Engineer: What surface does the binder cover on this target, a CopG family transcriptional regulator from Nitratidesulfovibrio?

The target sequence: MLYPALLSPEGEDAYTVVFPDFPDCEATADTLCEVYGLAEEVLAEHVRGLIGRGGTPPEPTTPDRVDGLGAPGVALLMVPVRLEPRRNVKVTLTISEDEKELLDRLAHEWDMSRSSLVVTALHDMCNRMGCD

The starting minibinder, 65 residues long: MSEEIRRVARFIRKYRGNLRFEVEDDGIVSLHANVPPSVPEEMLQAVLRILIRFIIEDFAPRLHN

Predicted complex (target, then binder):
């Protein structure tokens, strides 16, 4: 099931995606790669929340009926939603003492938690490996 | 390595809001995922392994330059 999204620049350093069918569903990011991934994420979470409250997602607006496509710099993005049931899974990895010390040093140098460091590295990996 | 990293990056892009990472004091890194049953556990293990390798081999040296 695909829903239309309006992708637009927000200044020169950011991109915003909004969904005509879901007024409260939007995402903003600094890169196209990031915003494309966030669009799928926020749509899926929004739809799951709606269903969890006993609601039903609206029928997708067809691309020819989406308002706002005429504005400068605005693009249409068709975003899939996956309604498969999901489950919680936990996996672990034990790292070496040397790897742990490196993570601790990096987190301290950049004044962030170890978990935030991992998320930051994830973002950088995605950008450099061509999320497209 | 490059192909494996691309596969992991594509997976992360698809499920980013459903993934949560924790790093514990005793050297255990945890990934909590809320994903469909069709996602194999081996894929989640690969995400952890590749991300740690990326931090050590690629991310950290670049940020000190």
């Amino acid at each position: 099931m695909l829903y239309p999204a309006l992708l637009s620049p927000e200044g020169e350093d950011a991109y915003t995606v909004v969904f005509p069918d879901f007024p409260d569903c939007e995402a903003t990011a600094d890169t196209l790669c990031e915003v494309y991934g966030l669009a799928e994420e926020v749509l899926a979470e929004h739809v799951r929340g709606l269903i969890g409250r006993g609601g039903t997602p609206p029928e997708p607006t067809t691309p020819d009926r989406v308002d706002g496509l005429g504005a400068p710099g605005v693009a249409l993005l068709m975003v899939p939603v996956r309604l498969e049931p999901r489950r919680n899974v936990k996996v672990t990895l034990t790292i070496s003492e040397d790897e742990k010390e490196l993570l601790d040093r990096l987190a301290h140098e950049w004044d962030m938690s170890r978990s935030s460091l991992v998320v930051t590295a994830l973002h950088d990996m995605c950008n450099r490996m061509g999320c497209d | 390595m490059s192909e494996e990293i691309r596969r992991v990056a594509r997976f992360i892009r698809k499920y980013r809001g459903n993934l949560r990472f924790e790093v514990e004091d005793d050297g255990i890194v945890s990934l909590h995922a809320n994903v469909p049953p069709s996602v194999p556990e081996e894929m989640l293990q690969a995400v952890l392994r590749i991300l740690i390798r990326f931090i050590i081999e690629d991310f950290a040296p670049r940020l000190h330059n």

Analyst: It covers an exposed strand and the helices that follow, where hydrophobic side chains are bordered by charged ones. The binder's second strand pairs with that strand, and its two helices lie against the target. All structures and binding outcomes here are computed predictions, not measurements. Each design is compared with the parent, the best so far, and only an improvement is carried forward.

Engineer: Does R13→M lose or gain predicted affinity?

Analyst: Neither. In the binder's first helix, R13 hydrogen bonds to the backbone of target C131. Methionine gives that up and rests against target C126, so the bond seems dispensable.

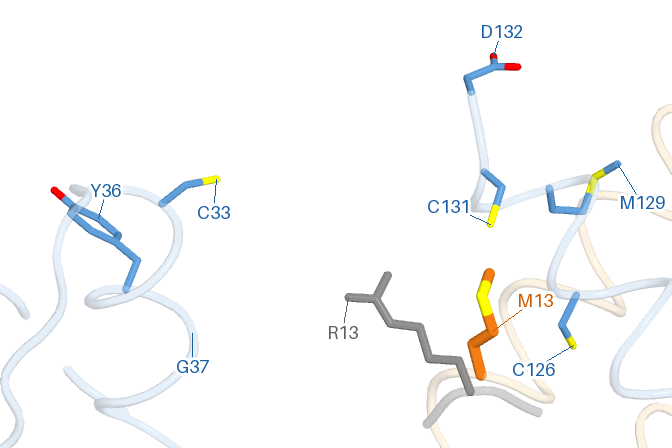
R13→M near target C126 and C131, with the old side chain gray, the new one orange and target residues blue. Each close-up shows one of several predicted models, with close polar atoms joined by dashes; some don't hold up in repeat predictions, and the text doesn't count them.

Engineer: Does R62→Q push predicted affinity up or down?

Analyst: Neither direction, it seems. R62, in the second helix, lies against target R128, a like charge. Glutamine makes no lasting contact, so any relief from repulsion may be offset by lost packing.

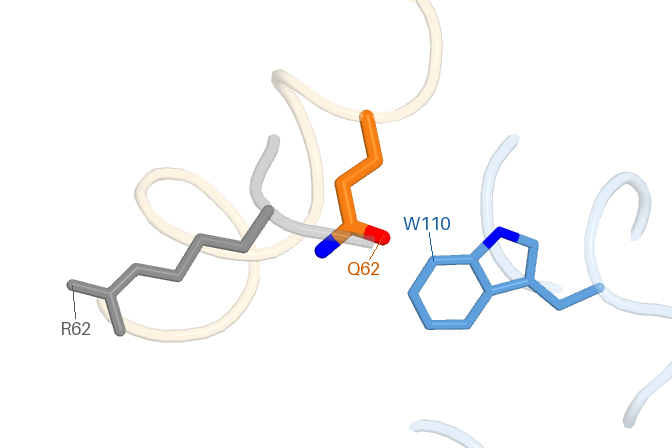
R62→Q near target W110, with the old binder laid onto the new pose.

Engineer: With R13→V + L48→I + F59→I + R62→V, would modelled binding get stronger?

Analyst: No, it would stay about the same. Binder I48 keeps leucine's contacts along the target strand, and I59 keeps target A121 while exchanging D124 for W110. Binder V13 meets target C126, and V62 leaves the interface.

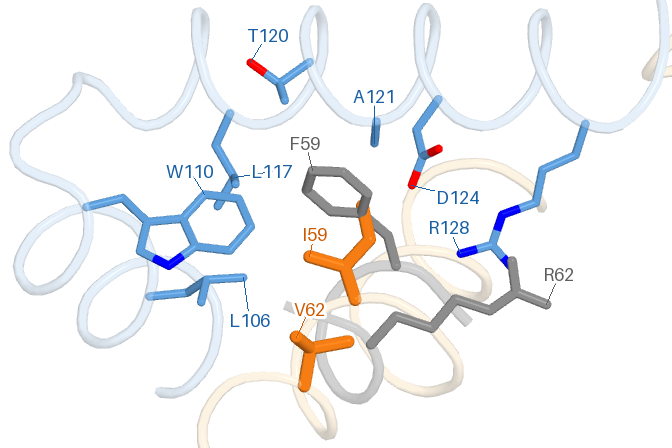
F59→I + R62→V near target W110, A121, D124 and R128.

Engineer: Is R13→K + E24→D + S30→E + R49→K predicted to bind more poorly than the parent?

Analyst: No, equivalently. Binder K13 loses the bond to target C131, while E30 settles against target T92. Binder positions 24 and 49 keep their charges and remain peripheral.

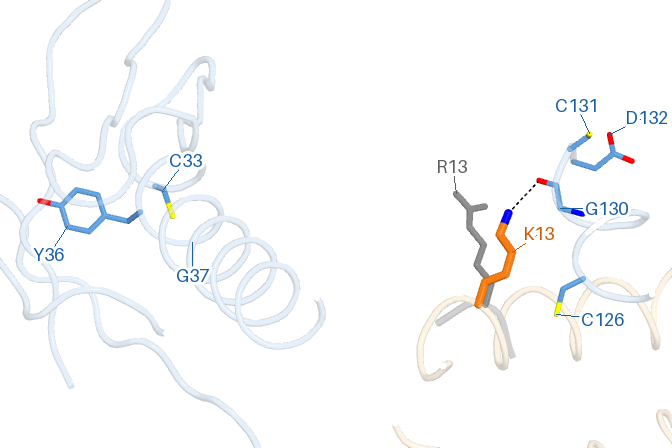
R13→K near target C126, G130 and C131.

Engineer: Does D26→G lose or gain computed affinity?

Analyst: Neither. This loop position only grazes target K100 with either residue. Binder D25 loses its backbone hydrogen bond to that lysine, while E24 gains a salt bridge to target K90, perhaps compensating.

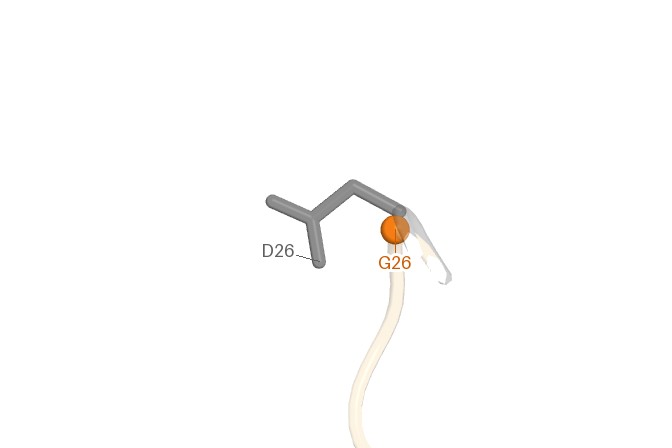
D26→G, with no target residue close enough to be drawn.

Engineer: Which way does V8→K + S30→Q + L31→I + A60→F push affinity?

Analyst: Neither way, in the prediction. Binder I31 preserves the backbone pairing with target V91, and Q30 lies across target K90 and T92. Binder F60 meets target L102 and R105 instead of L106, while K8 makes no stable contact.

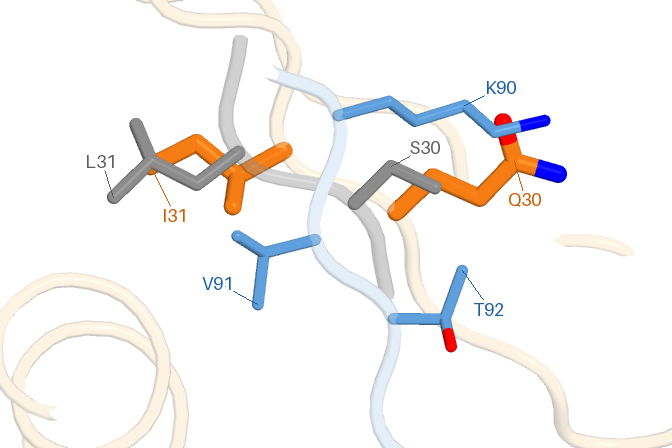
L31→I + S30→Q beside target K90, V91 and T92.

Engineer: If the binder carried Q45→F, would predicted binding strengthen?

Analyst: No, it would stay about level. Both side chains reach from the second helix to target V91, and the aromatic ring finds no additional partner.

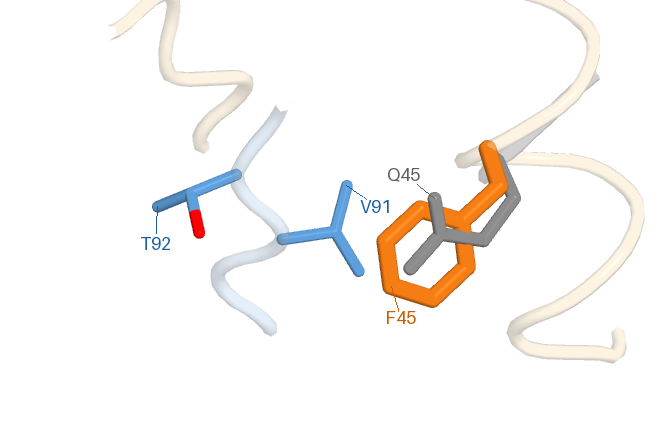
Q45→F beside target V91 and T92.

Engineer: Is I5→W + V23→Q + R62→Y + L63→I a poorer binder than the parent?

Analyst: Yes, it is predicted to be poorer. In the first strand, Q23 hydrogen bonds to target D104 and R114, but binder F21 loses target L122, and binder D25 loses its bonds to target K100 and R114. A polar residue may unsettle this stretch, though no mutation is isolated. Binder W5 keeps isoleucine's partners, Y62 only brushes target R128, and I63 shifts from target W110 to L106.

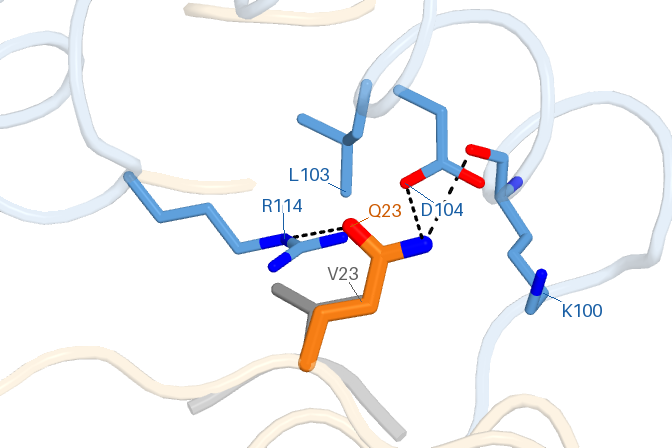
V23→Q near target K100, D104 and R114, with the old binder laid onto the new pose.

Engineer: Does K14→H + L31→K + E41→D + L51→Y lose or gain predicted affinity?

Analyst: It loses a great deal, and no reliable bound structure emerges. In the parent, L31 sits against target V91, and L51 nestles among target V118, A121 and L122. A charge or a bulky polar ring plausibly disrupts these hydrophobic sites. Binder positions 14 and 41 had little contact, but they cannot be ruled out.

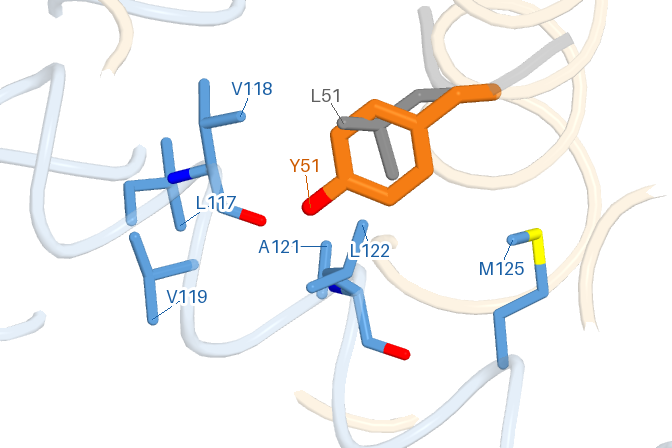
L51→Y among target V118, A121 and L122, with the variant laid onto the earlier design's pose.

Engineer: Does L63→K move modelled affinity up or down?

Analyst: Neither, apparently. Near the end of the second helix, lysine leans on target W110 as leucine does, probably through the hydrocarbon part of its side chain.

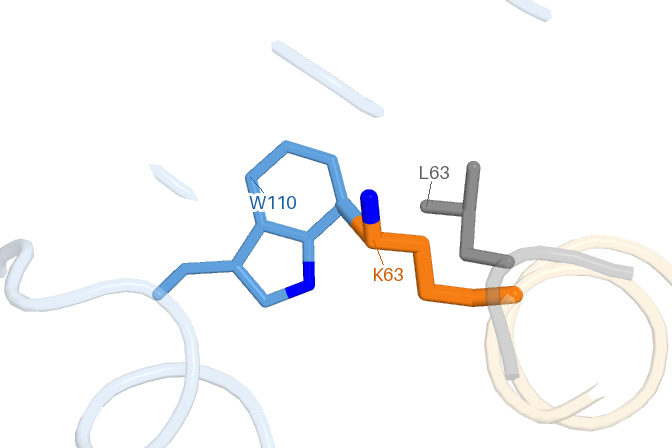
L63→K beside target W110.

Engineer: Would G17→Q + L51→V + D58→E + H64→Y strengthen binding?

Analyst: No, it is expected to stay about the same. The smaller V51 keeps target L122 but loses V118 and A121, while binder E58 forms a salt bridge with target R128, possibly compensating. Binder Y64 hydrogen bonds to target R105 instead of E109, and Q17 stays off the interface.

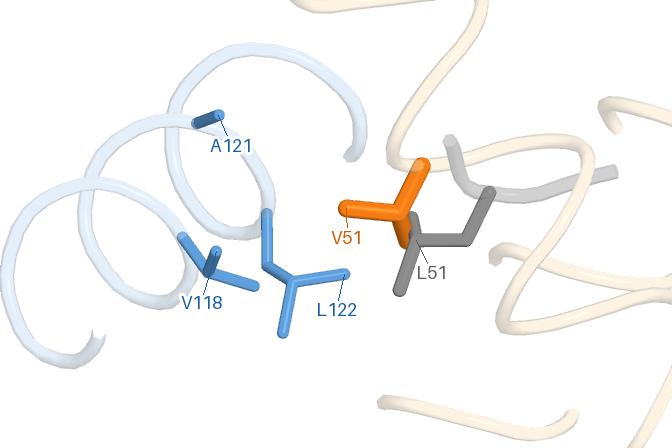
L51→V near target V118, A121 and L122.

Engineer: Is I52→M + F54→Y a poorer binder than the parent?

Analyst: No, it is predicted to be better, and it becomes the parent. Both mutations sit in the second helix. The longer, flexible M52 keeps target L93 and I95 and also reaches L103. Binder Y54 still lies against target D124 and M125, and now hydrogen bonds to D124 and R128, whose charged groups suit a hydroxyl. Either mutation, or both, could be responsible.

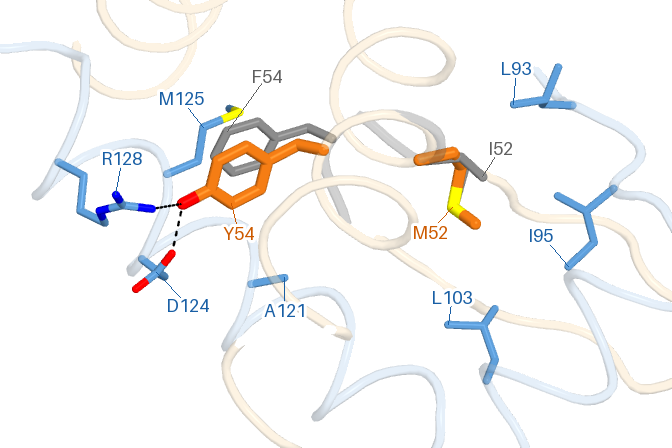
I52→M + F54→Y with target L93, I95, L103, D124 and R128.

Engineer: Does I56→V lose or gain affinity against this parent?

Analyst: It gains predicted affinity and is carried forward. Binder I56 touches the charged target E99, whereas valine meets the hydrophobic L102. Binder M52 also picks up target E99, and I55 regains target L103. The smaller side chain probably lets the second helix seat more snugly.

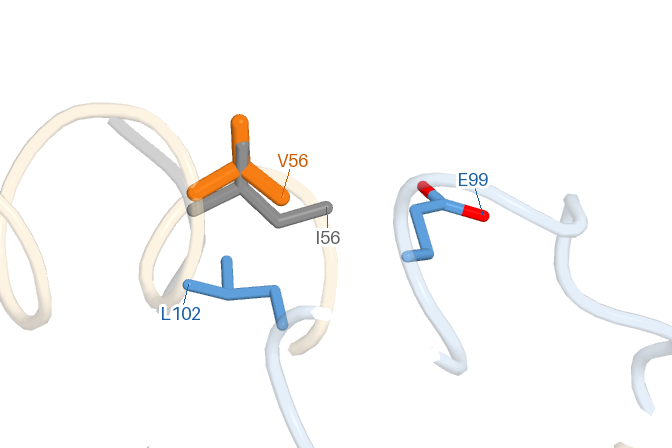
I56→V beside target E99 and L102.

Engineer: Does S30→Y + L63→Y push computed affinity up or down?

Analyst: Neither, it seems. Binder Y30 covers target K90 and T92, which serine only skims, and Y63 keeps target W110. Extra bulk at these positions appears tolerated but unrewarded.

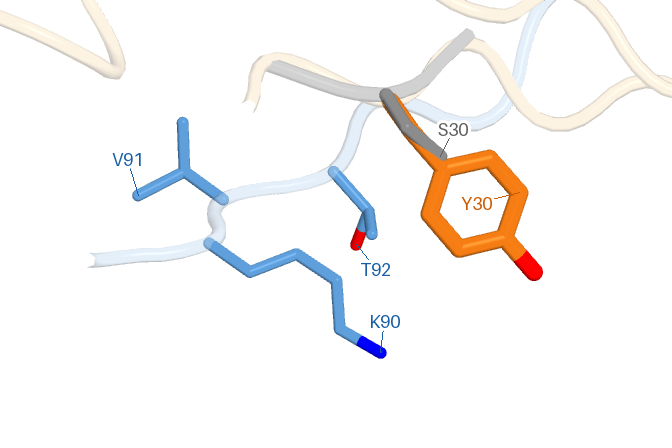
S30→Y beside target K90, V91 and T92.

Engineer: With N18→H + V56→L, would binding get stronger?

Analyst: No, it is predicted to weaken. In the first helix, H18 touches target R86 but loses asparagine's hydrogen bond. Binder L56 spans target E99 and L102, while binder L51 loses target V118 and M52 loses target E99. Crowding at position 56 would fit valine's advantage over isoleucine, but the lost bond may also matter.

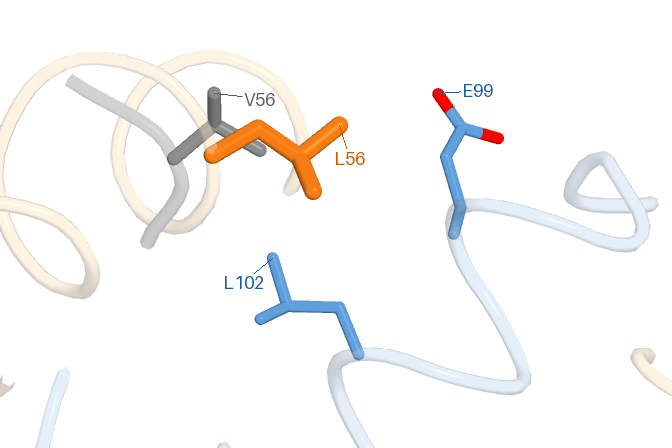
V56→L beside target E99 and L102.

Engineer: Is N18→D predicted to be a poorer binder than the parent?

Analyst: No, an equivalent one. Aspartate turns the hydrogen bond with target R86 into a salt bridge. The cost of drawing charges out of water may cancel the added attraction.

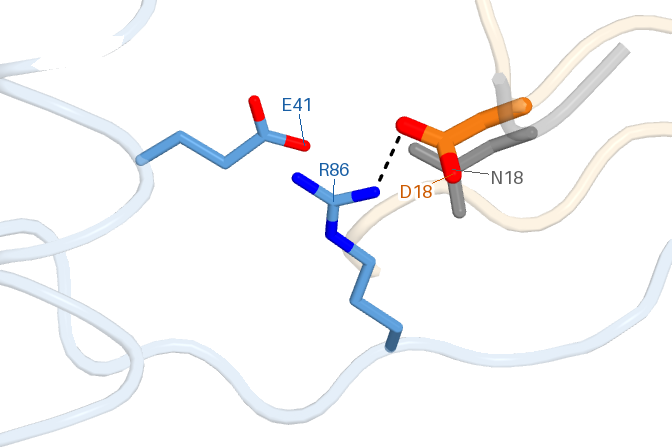
N18→D near target E41 and R86.

Engineer: Does I5→E + D25→P + I28→A + E41→Q lose or gain predicted affinity?

Analyst: It gains, and all four mutations are kept. In the second helix, Q41 touches target V91 as well as V89. The others shed contacts: E5 loses target M125, P25 loses the salt bridge to target R114, and A28 only grazes target T92. Elsewhere, binder R16 gains target L122 and a hydrogen bond to H123. Proline may stiffen the loop between the binder's strands, but the contacts do not clearly explain the gain.

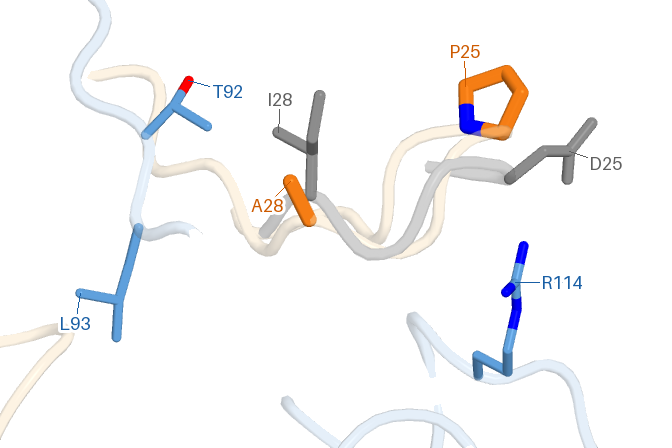
D25→P + I28→A near target T92, L93 and R114, with the old binder laid onto the new pose.

Engineer: Which design ranks best overall?

Analyst: The one carrying I5→E + D25→P + I28→A + E41→Q + I52→M + F54→Y + I56→V, which is predicted to bind far better than the start, with a confidently modelled interface.

Its sequence: MSEEERRVARFIRKYRGNLRFEVEPDGAVSLHANVPPSVPQEMLQAVLRILMRYIVEDFAPRLHN

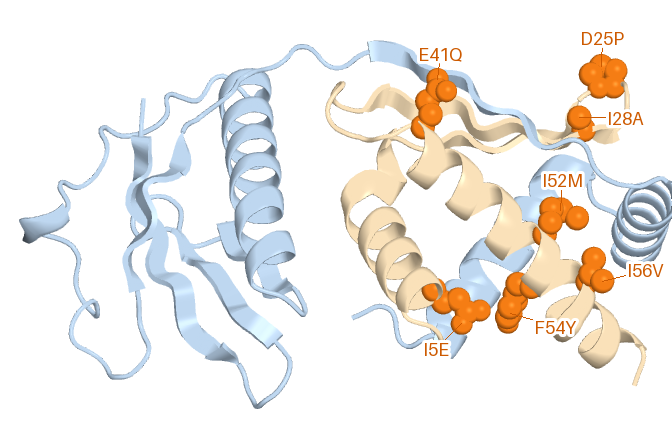
The whole final complex, with the target pale blue, the binder pale orange and side chains that differ from the start as orange spheres.

Engineer: What does this target want from a binder?

Analyst: The predictions favor a paired strand beside a hydrophobic helix face. Binder V29, L31, A33 and V35 bond through their backbones to target L93, V91, V89 and R87. Binder L44 and L48 cover that strand, while F21, L51, M52 and I55 fill the nonpolar surface around target L103, V118 and L122.

The clearest preference is for valine over larger side chains at binder position 56. Flexible methionine at 52 and hydrogen-bonding tyrosine at 54 are favored as a pair, and the mutations at 5, 25, 28 and 41 as a group. Position 18 accepts asparagine or aspartate facing target R86, while 13, 30, 62 and 63 tolerate varied chemistry.

The predictions caution against a charge at binder position 31, a bulky polar ring at 51, glutamine at 23, histidine at 18 and leucine at 56, although each appears only alongside other mutations. Overall, they favor a close hydrophobic fit over extra bulk or salt bridges at the rim.